# Redesigning a nanobody against an ABM domain

An arginine on one helix of the target, an ABM domain-containing protein from Sphingomonadales, sat surrounded by side chains of the starting nanobody. Around it lay a mostly helical site that mixed hydrophobic and acidic residues.

Target sequence: MQNLVFVRFFPKEGAFDRVKAILETMVENTRTEPGCLVYDLYEVKDPEGNGGVLGLVEQYRDDAALLAHREYQYYKDYRATIMDYLRAPIEVNLLNPIDVR

Starting nanobody: QVQLQESGGGLVQAGGSLRLSCAASGRGFRMKFMGWYRQAPGKERELVATIFSDGSTDYADSVRGRFTIARDNAKNTVYLQMNSLNPEDTAVYYCNANYLNLGTGGVRNYWGQGTQVTVSS

The predicted pose of the binder on its target:
Amino acid sequence: MQNLVFVRFFPKEGAFDRVKAILETMVENTRTEPGCLVYDLYEVKDPEGNGGVLGLVEQYRDDAALLAHREYQYYKDYRATIMDYLRAPIEVNLLNPIDVR
Amino acid sequence: QVQLQESGGGLVQAGGSLRLSCAASGRGFRMKFMGWYRQAPGKERELVATIFSDGSTDYADSVRGRFTIARDNAKNTVYLQMNSLNPEDTAVYYCNANYLNLGTGGVRNYWGQGTQVTVSS
């Protein structure tokens, strides 16, 4: 099973759209990578409908593709840049399949 | 490299107005957003106003209706018109911009040096 990654971003008050704009550029860039299978951007809401959190669902062909993704200059630029607008560290979850179709 | 130059700060009486300017220089870059933060003594830096590449804007609740952000694309300059100023608006105001580097495809943040706004009662 390929690497599936779930990522959450926690914008500072008022910075949701700034974080979104930065991540939209990452979507465009990352989808050009040969090893990228999925790179999709979401607003993450709780069951009451409260938002303000951005999420990425990412999938790569293998571990090598995930490592390659992190070596692009646009990746390094985004990681250095986005922290200015976040109230908490980026949450990265690597998902191992247990029962997927 | 993008350089940001702020101007327009100063001392003003309560109820008065000021207009801040932030001029961006540099080639091979495309704006994603520009705007203003402020930091009052003893307080955290807070977002004031943003303008995006599509022309949409957003404002902090504390300034909505009193401040207006606008862009002159020809001069690559963003303005913050500040009306009905009160002493609580006293702060150092910082220009902030996020630009796409057309050569690398990455986005970078740029910050001005800050300009003091002081509102006396």

All structures and binding outcomes here were computed, not measured. Numbering is sequential along each chain, with no antibody scheme applied. The arginine is target R18. Each candidate was built from and compared with the reference, meaning the best design up to that point, and every replacement was in the binder.

## The CDR3 tip and the CDR1 aromatic

With T104R+G105F in CDR3, predicted binding weakened sharply. Binder T104 had rested against target Q73, which the arginine only grazed, while position 105 kept its backbone hydrogen bond to target N29. The looser fit at Q73 may have mattered, or the loop may have needed glycine's flexibility, but the pair could not separate these explanations.

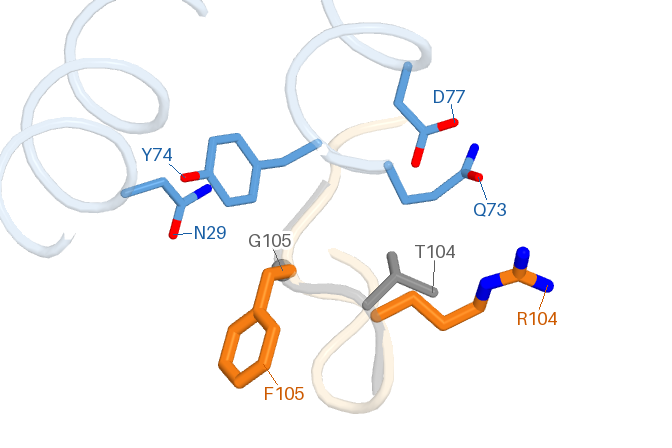
T104R+G105F near target N29, Q73, Y74 and D77, with old side chains gray, new ones orange and target residues blue. In every panel, a dashed line is a polar contact in that particular model; the discussion ignores those that don't recur across predictions.

Given F33N in CDR1, the candidate was expected to fall far short of the reference. The phenylalanine had covered target R18, A21, I22 and Y85, and without it no reliable complex emerged. A small polar amide was probably a poor substitute for a ring on this largely hydrophobic patch.

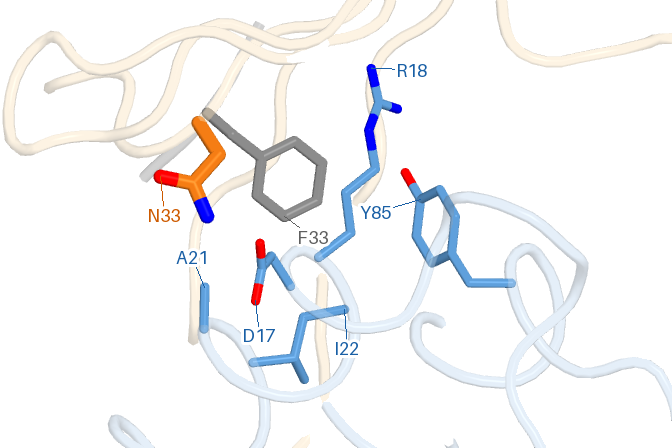
F33N, overlaid on the reference pose, near target R18, A21, I22 and Y85.

G106I, back in CDR3, greatly reduced predicted affinity. The glycine had only brushed target Y74 and D77, yet the isoleucine version could not be placed with confidence. A branched side chain may have crowded the target or restricted the loop's backbone.

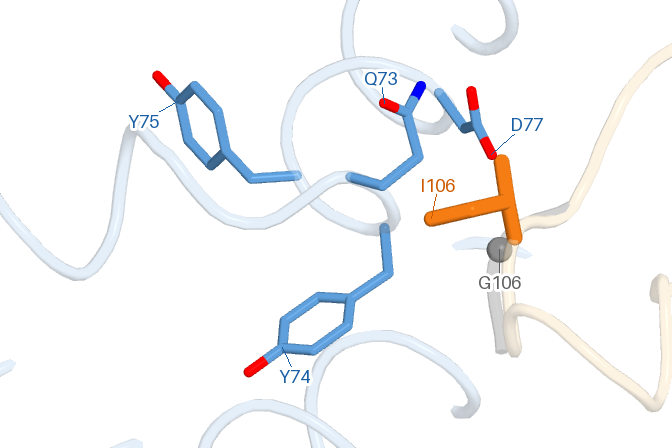
G106I, overlaid on the reference pose, near target Q73, Y74, Y75 and D77.

When the binder was given T104Y, it was predicted to bind better, and this became the reference. Where threonine had reached only target Q73, tyrosine lay against Q73, Y74 and D77 and hydrogen-bonded to D77. A broad ring with a polar tip seemed well suited to this mixed aromatic and acidic surface.

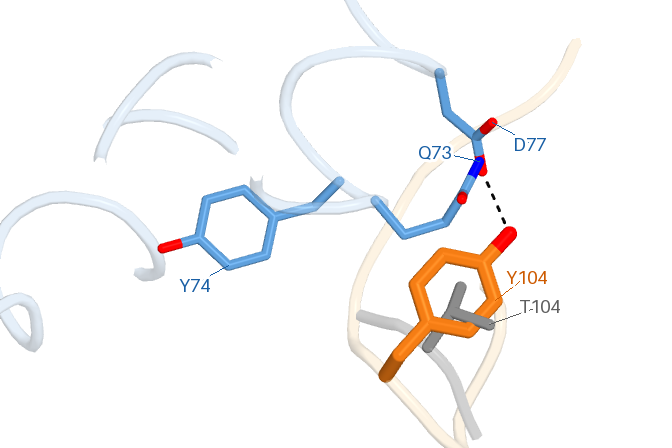
T104Y beside target Q73, Y74 and D77.

## Around target R18 and Y85

As a result of N96D+N98V in CDR3, the design gained predicted affinity, and both replacements were carried forward. Binder N96 had hydrogen-bonded to target R18 and Y85. Aspartate formed a salt bridge with R18 and kept the bond to Y85. Binder N98 had hardly reached target I22 and T81, whereas valine settled against Y85.

The surroundings shifted too: binder L47 and F52 picked up target A15 and A21, respectively, while binder Y37 left R18 and Y85 and binder V107 left I22. Charge pairing and hydrophobic contact were both plausible contributors, but neither replacement was tried alone.

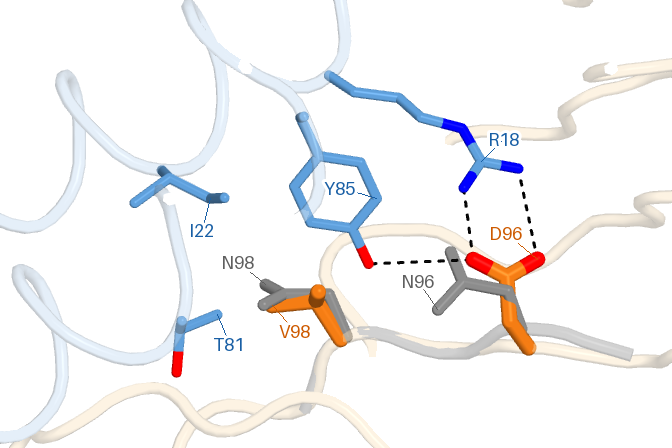
N96D+N98V among target R18, I22, T81 and Y85.

With D96Y, modelled binding dropped steeply. The aspartate's salt bridge to target R18 and hydrogen bond to Y85 gave way to an uncertain pose. Since neutral asparagine had supported a complex earlier, tyrosine's bulk was probably a problem on top of the missing charge.

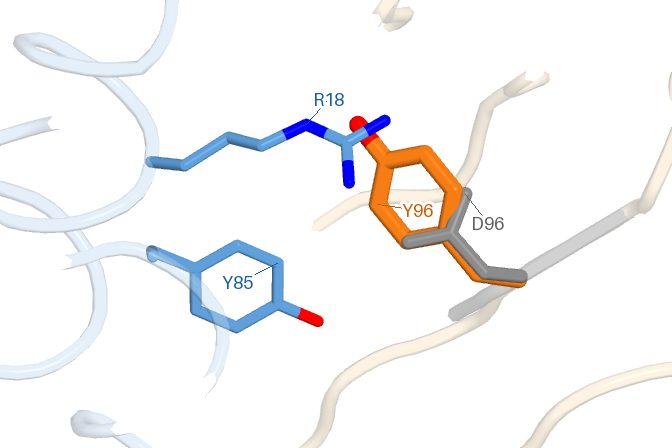
D96Y, overlaid on the reference pose, near target R18 and Y85.

Given K32Y+F52M, in CDR1 and CDR2, the candidate was expected to trail the reference by a wide margin. Binder K32 had hydrogen-bonded to target T25, while tyrosine leaned on A21 and T25 and bonded to the A21 backbone. Methionine, however, only skimmed D17 and A21, where phenylalanine had covered both along with R18. Binder L47 also lost R18, though Y37 regained Y85. Losing the ring at 52 looked the likelier cause, without being isolated.

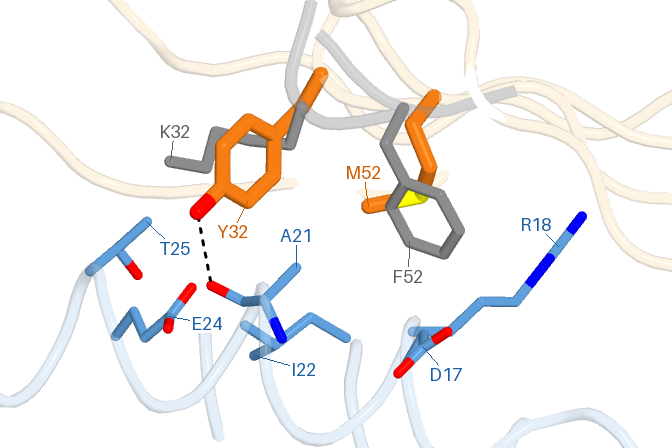
K32Y+F52M along target D17, R18, A21, I22 and T25.

T50D+V107Q, in CDR2 and CDR3, cut predicted affinity severely, and no dependable binding mode was found. Binder T50 had nestled against target R18 and hydrogen-bonded to it. Binder V107 had touched target T25, with its backbone bonded to T81. An acid near an arginine sounds attractive, but it may have had the wrong geometry or sat too near binder D96. The polar glutamine could equally have been responsible.

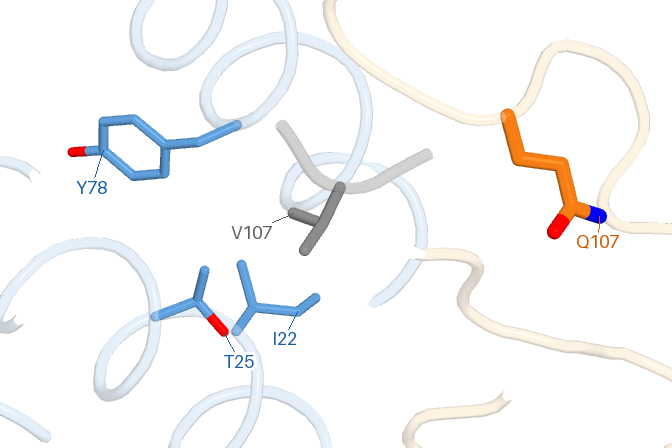
V107Q, overlaid on the reference pose, near target I22, T25 and Y78.

## CDR3 beside target D77

When the binder was given R108K, it was predicted to bind about as well as before, so the reference kept arginine. Both side chains lay against target D77, and the starting design's salt bridge there was already absent from the reference. Another long, positive side chain apparently served just as well.

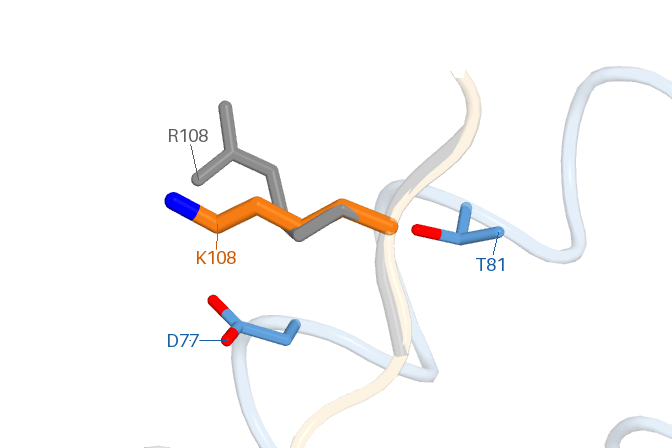
R108K beside target D77 and T81.

As a result of R108G, much of the predicted affinity was lost. Arginine had contacted target D77, whereas the glycine version had no trustworthy pose. Removing the side chain sacrificed both contact surface and charge, and may also have made CDR3 too floppy.

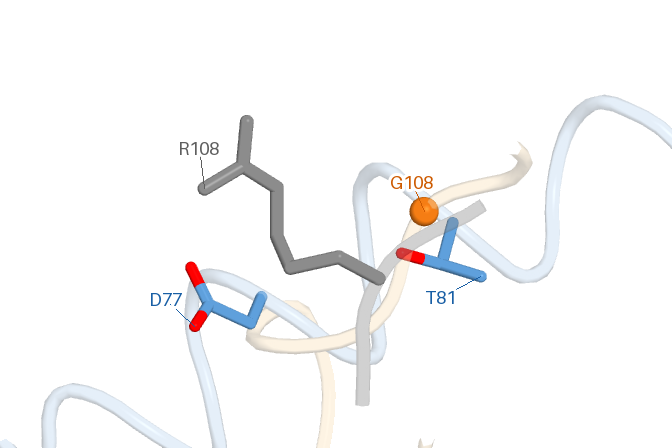
R108G, overlaid on the reference pose, near target D77 and T81.

## Across the two helices

With F33W+N109K, in CDR1 and CDR3, computed binding became much weaker. Tryptophan kept target R18 and Y85 and bonded to the R18 backbone, but gave up phenylalanine's contacts with A21 and I22. Lysine traded asparagine's T81 contact and D84 hydrogen bond for a salt bridge with D84. Binder V98 lost Y85, while binder A49 gained a backbone bond to R18 and V107 gained contact with T81. The new polar interactions may not have repaid the lost hydrophobic fit, though either replacement could have caused the drop.

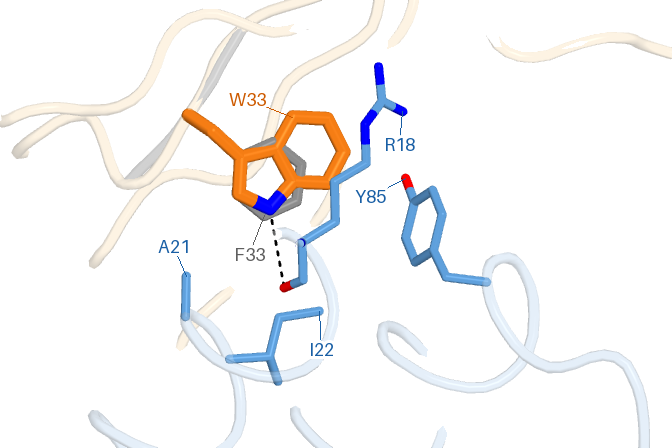
F33W among target R18, A21, I22 and Y85.

Given T50Q+V107N, the candidate was expected to bind far less well than the reference. No convincing pose remained to show binder T50's hold on target R18, or V107's on T25 and T81. As before, lengthening position 50 and making position 107 polar could not be judged separately.

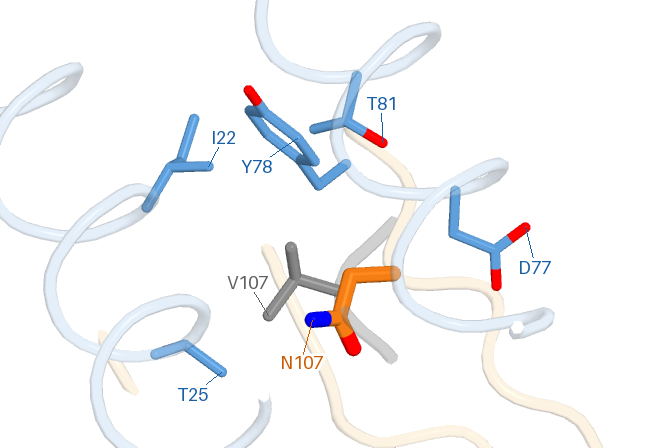
V107N, overlaid on the reference pose, near target I22, T25, Y78 and T81.

K32V in CDR1 improved predicted affinity and was adopted into the reference. Lysine's hydrogen bond to target T25 gave way to snug contact with A21 and T25, whose methyl groups plausibly suited a compact hydrophobe. The effect may also have been indirect. Binder R30 gained a salt bridge with target E28, binder L100 reached T25 and binder V107 reached T81. Meanwhile, binder L47, R108 and N109 lost contact with target G14, D77 and T81, respectively.

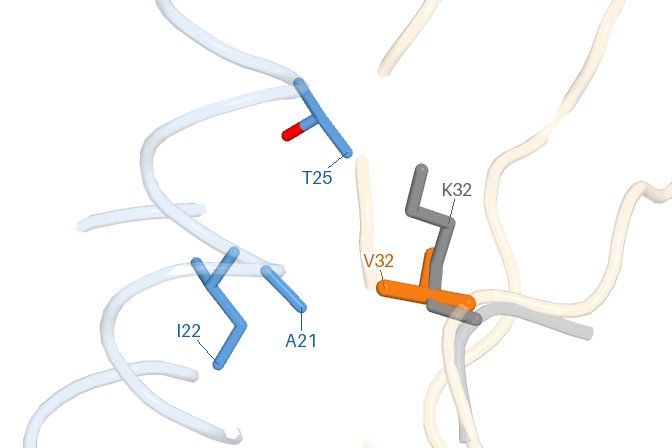
K32V beside target A21, I22 and T25.

## CDR2 and the base of CDR3

When the binder was given D58S+N109H, it was predicted to bind far worse. Serine removed the like-charge pairing of binder D58 in CDR2 with target D17, but made no lasting contact itself. Histidine kept asparagine's hydrogen bonds to target D84 and Y85, yet no longer sat closely against Y85, and neither did binder V98. Looser packing there may have contributed, but the contacts did not fully explain so large a loss.

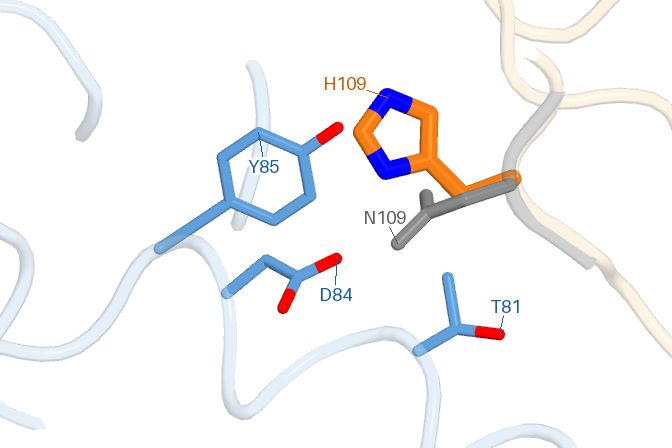
N109H beside target T81, D84 and Y85.

As a result of T50I, predicted affinity fell heavily, and the complex could not be modelled reliably. Isoleucine is branched like threonine, but is larger and lacks a hydroxyl to hydrogen-bond with target R18. Together with the aspartate and glutamine candidates, this suggested a tight spot that favored a short hydroxyl-bearing side chain.

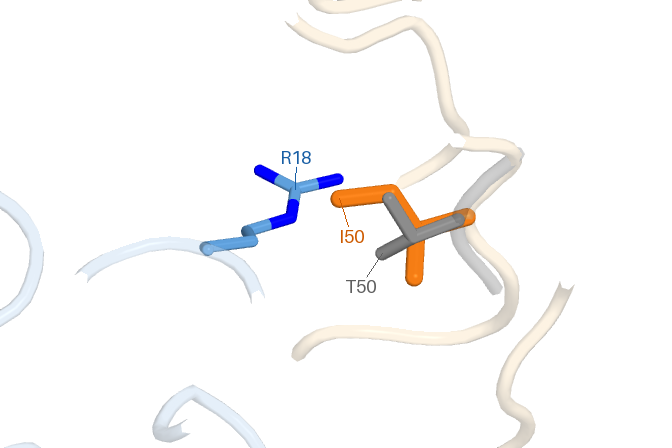
T50I, overlaid on the reference pose, near target R18.

With N109S, predicted binding held roughly steady, and the reference stayed unchanged. Asparagine had hydrogen-bonded to target D84 and Y85, while serine only approached these and T81. Binder F33 also slipped off target A21. Those hydrogen bonds apparently added little net benefit, perhaps because water could replace them.

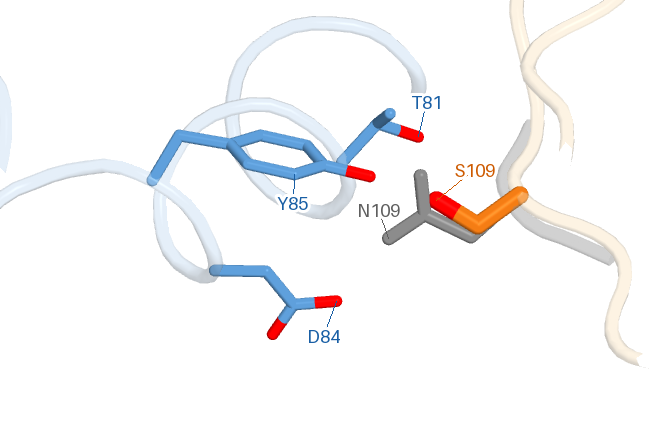
N109S beside target T81, D84 and Y85.

Given F52Y+V98T, the candidate was expected to roughly equal the reference, and neither replacement was kept. Tyrosine preserved phenylalanine's contacts with target D17, R18 and A21 and added a hydrogen bond to the R18 backbone. Threonine only grazed I22, T81 and Y85, which valine had fitted closely, and binder D61 came near the like-charged target E13. A gain and a loss may have cancelled, or both effects may have been small.

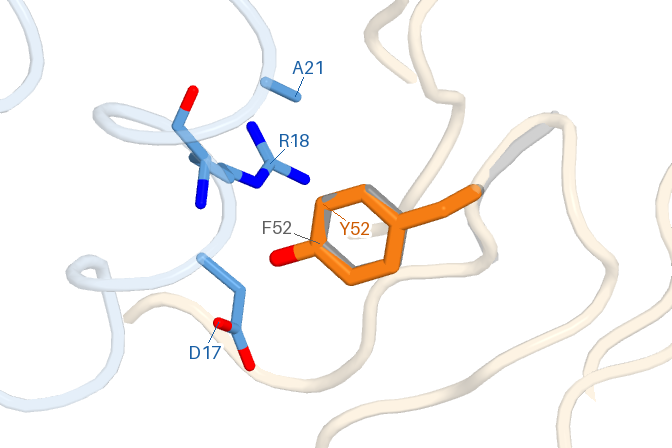
F52Y beside target D17, R18 and A21.

V107W in CDR3 lowered predicted affinity drastically. Valine had fitted against target T25, Y78 and T81. Tryptophan swapped T25 for I22, and its backbone hydrogen bond moved from T81 to D77. Binder V98 lost T81 and Y85, and binder L100 lost T25, suggesting that the large ring had pushed the loop out of position.

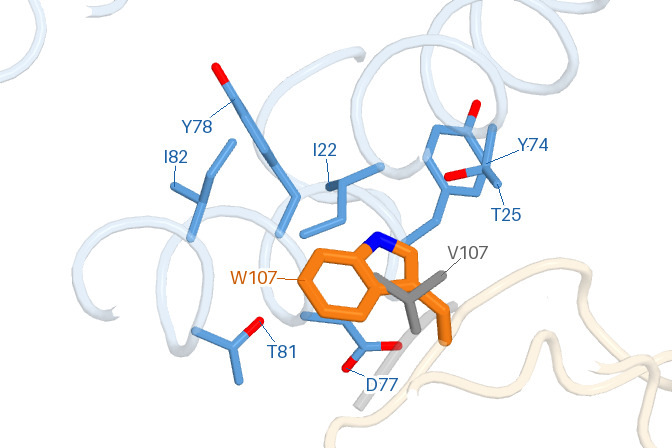
V107W among target I22, T25, D77, Y78 and T81.

## The assembled interface

The best design combined K32V+N96D+N98V+T104Y. It was predicted to bind far better than the starting nanobody, with a confidently modelled interface.

Final nanobody: QVQLQESGGGLVQAGGSLRLSCAASGRGFRMVFMGWYRQAPGKERELVATIFSDGSTDYADSVRGRFTIARDNAKNTVYLQMNSLNPEDTAVYYCDAVYLNLGYGGVRNYWGQGTQVTVSS

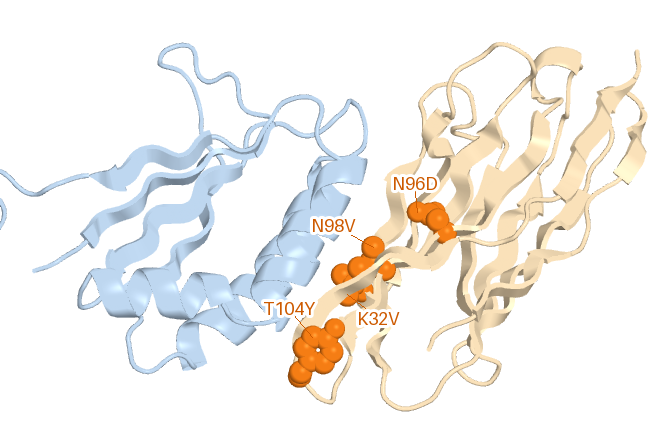
The final complex, with the target pale blue, the binder pale orange and side chains that differ from the start as orange spheres.

Around target R18, the predictions favored a close-fitting set of binder residues: threonine at 50 for a hydrogen bond, aspartate at 96 for a salt bridge, phenylalanine at 33, and an aromatic ring at 52. Across target A21, I22, T25, Y78, T81 and Y85, they favored compact hydrophobes, with valines at binder 32, 98 and 107. The evidence for 52, 96 and 98 rested largely on paired replacements.

At target Q73, Y74 and D77, the preferred partner was tyrosine at binder 104, with glycines retained at 105 and 106. Binder 108 accepted arginine or lysine when tested, and 109 accepted asparagine or serine.

The predictions argued against extra bulk at binder 50, 96, 106 and 107, a small polar residue at 33, and glycine at 108. They also gave no reason to chase a new salt bridge or hydrogen bond at the expense of the hydrophobic fit across the two helices.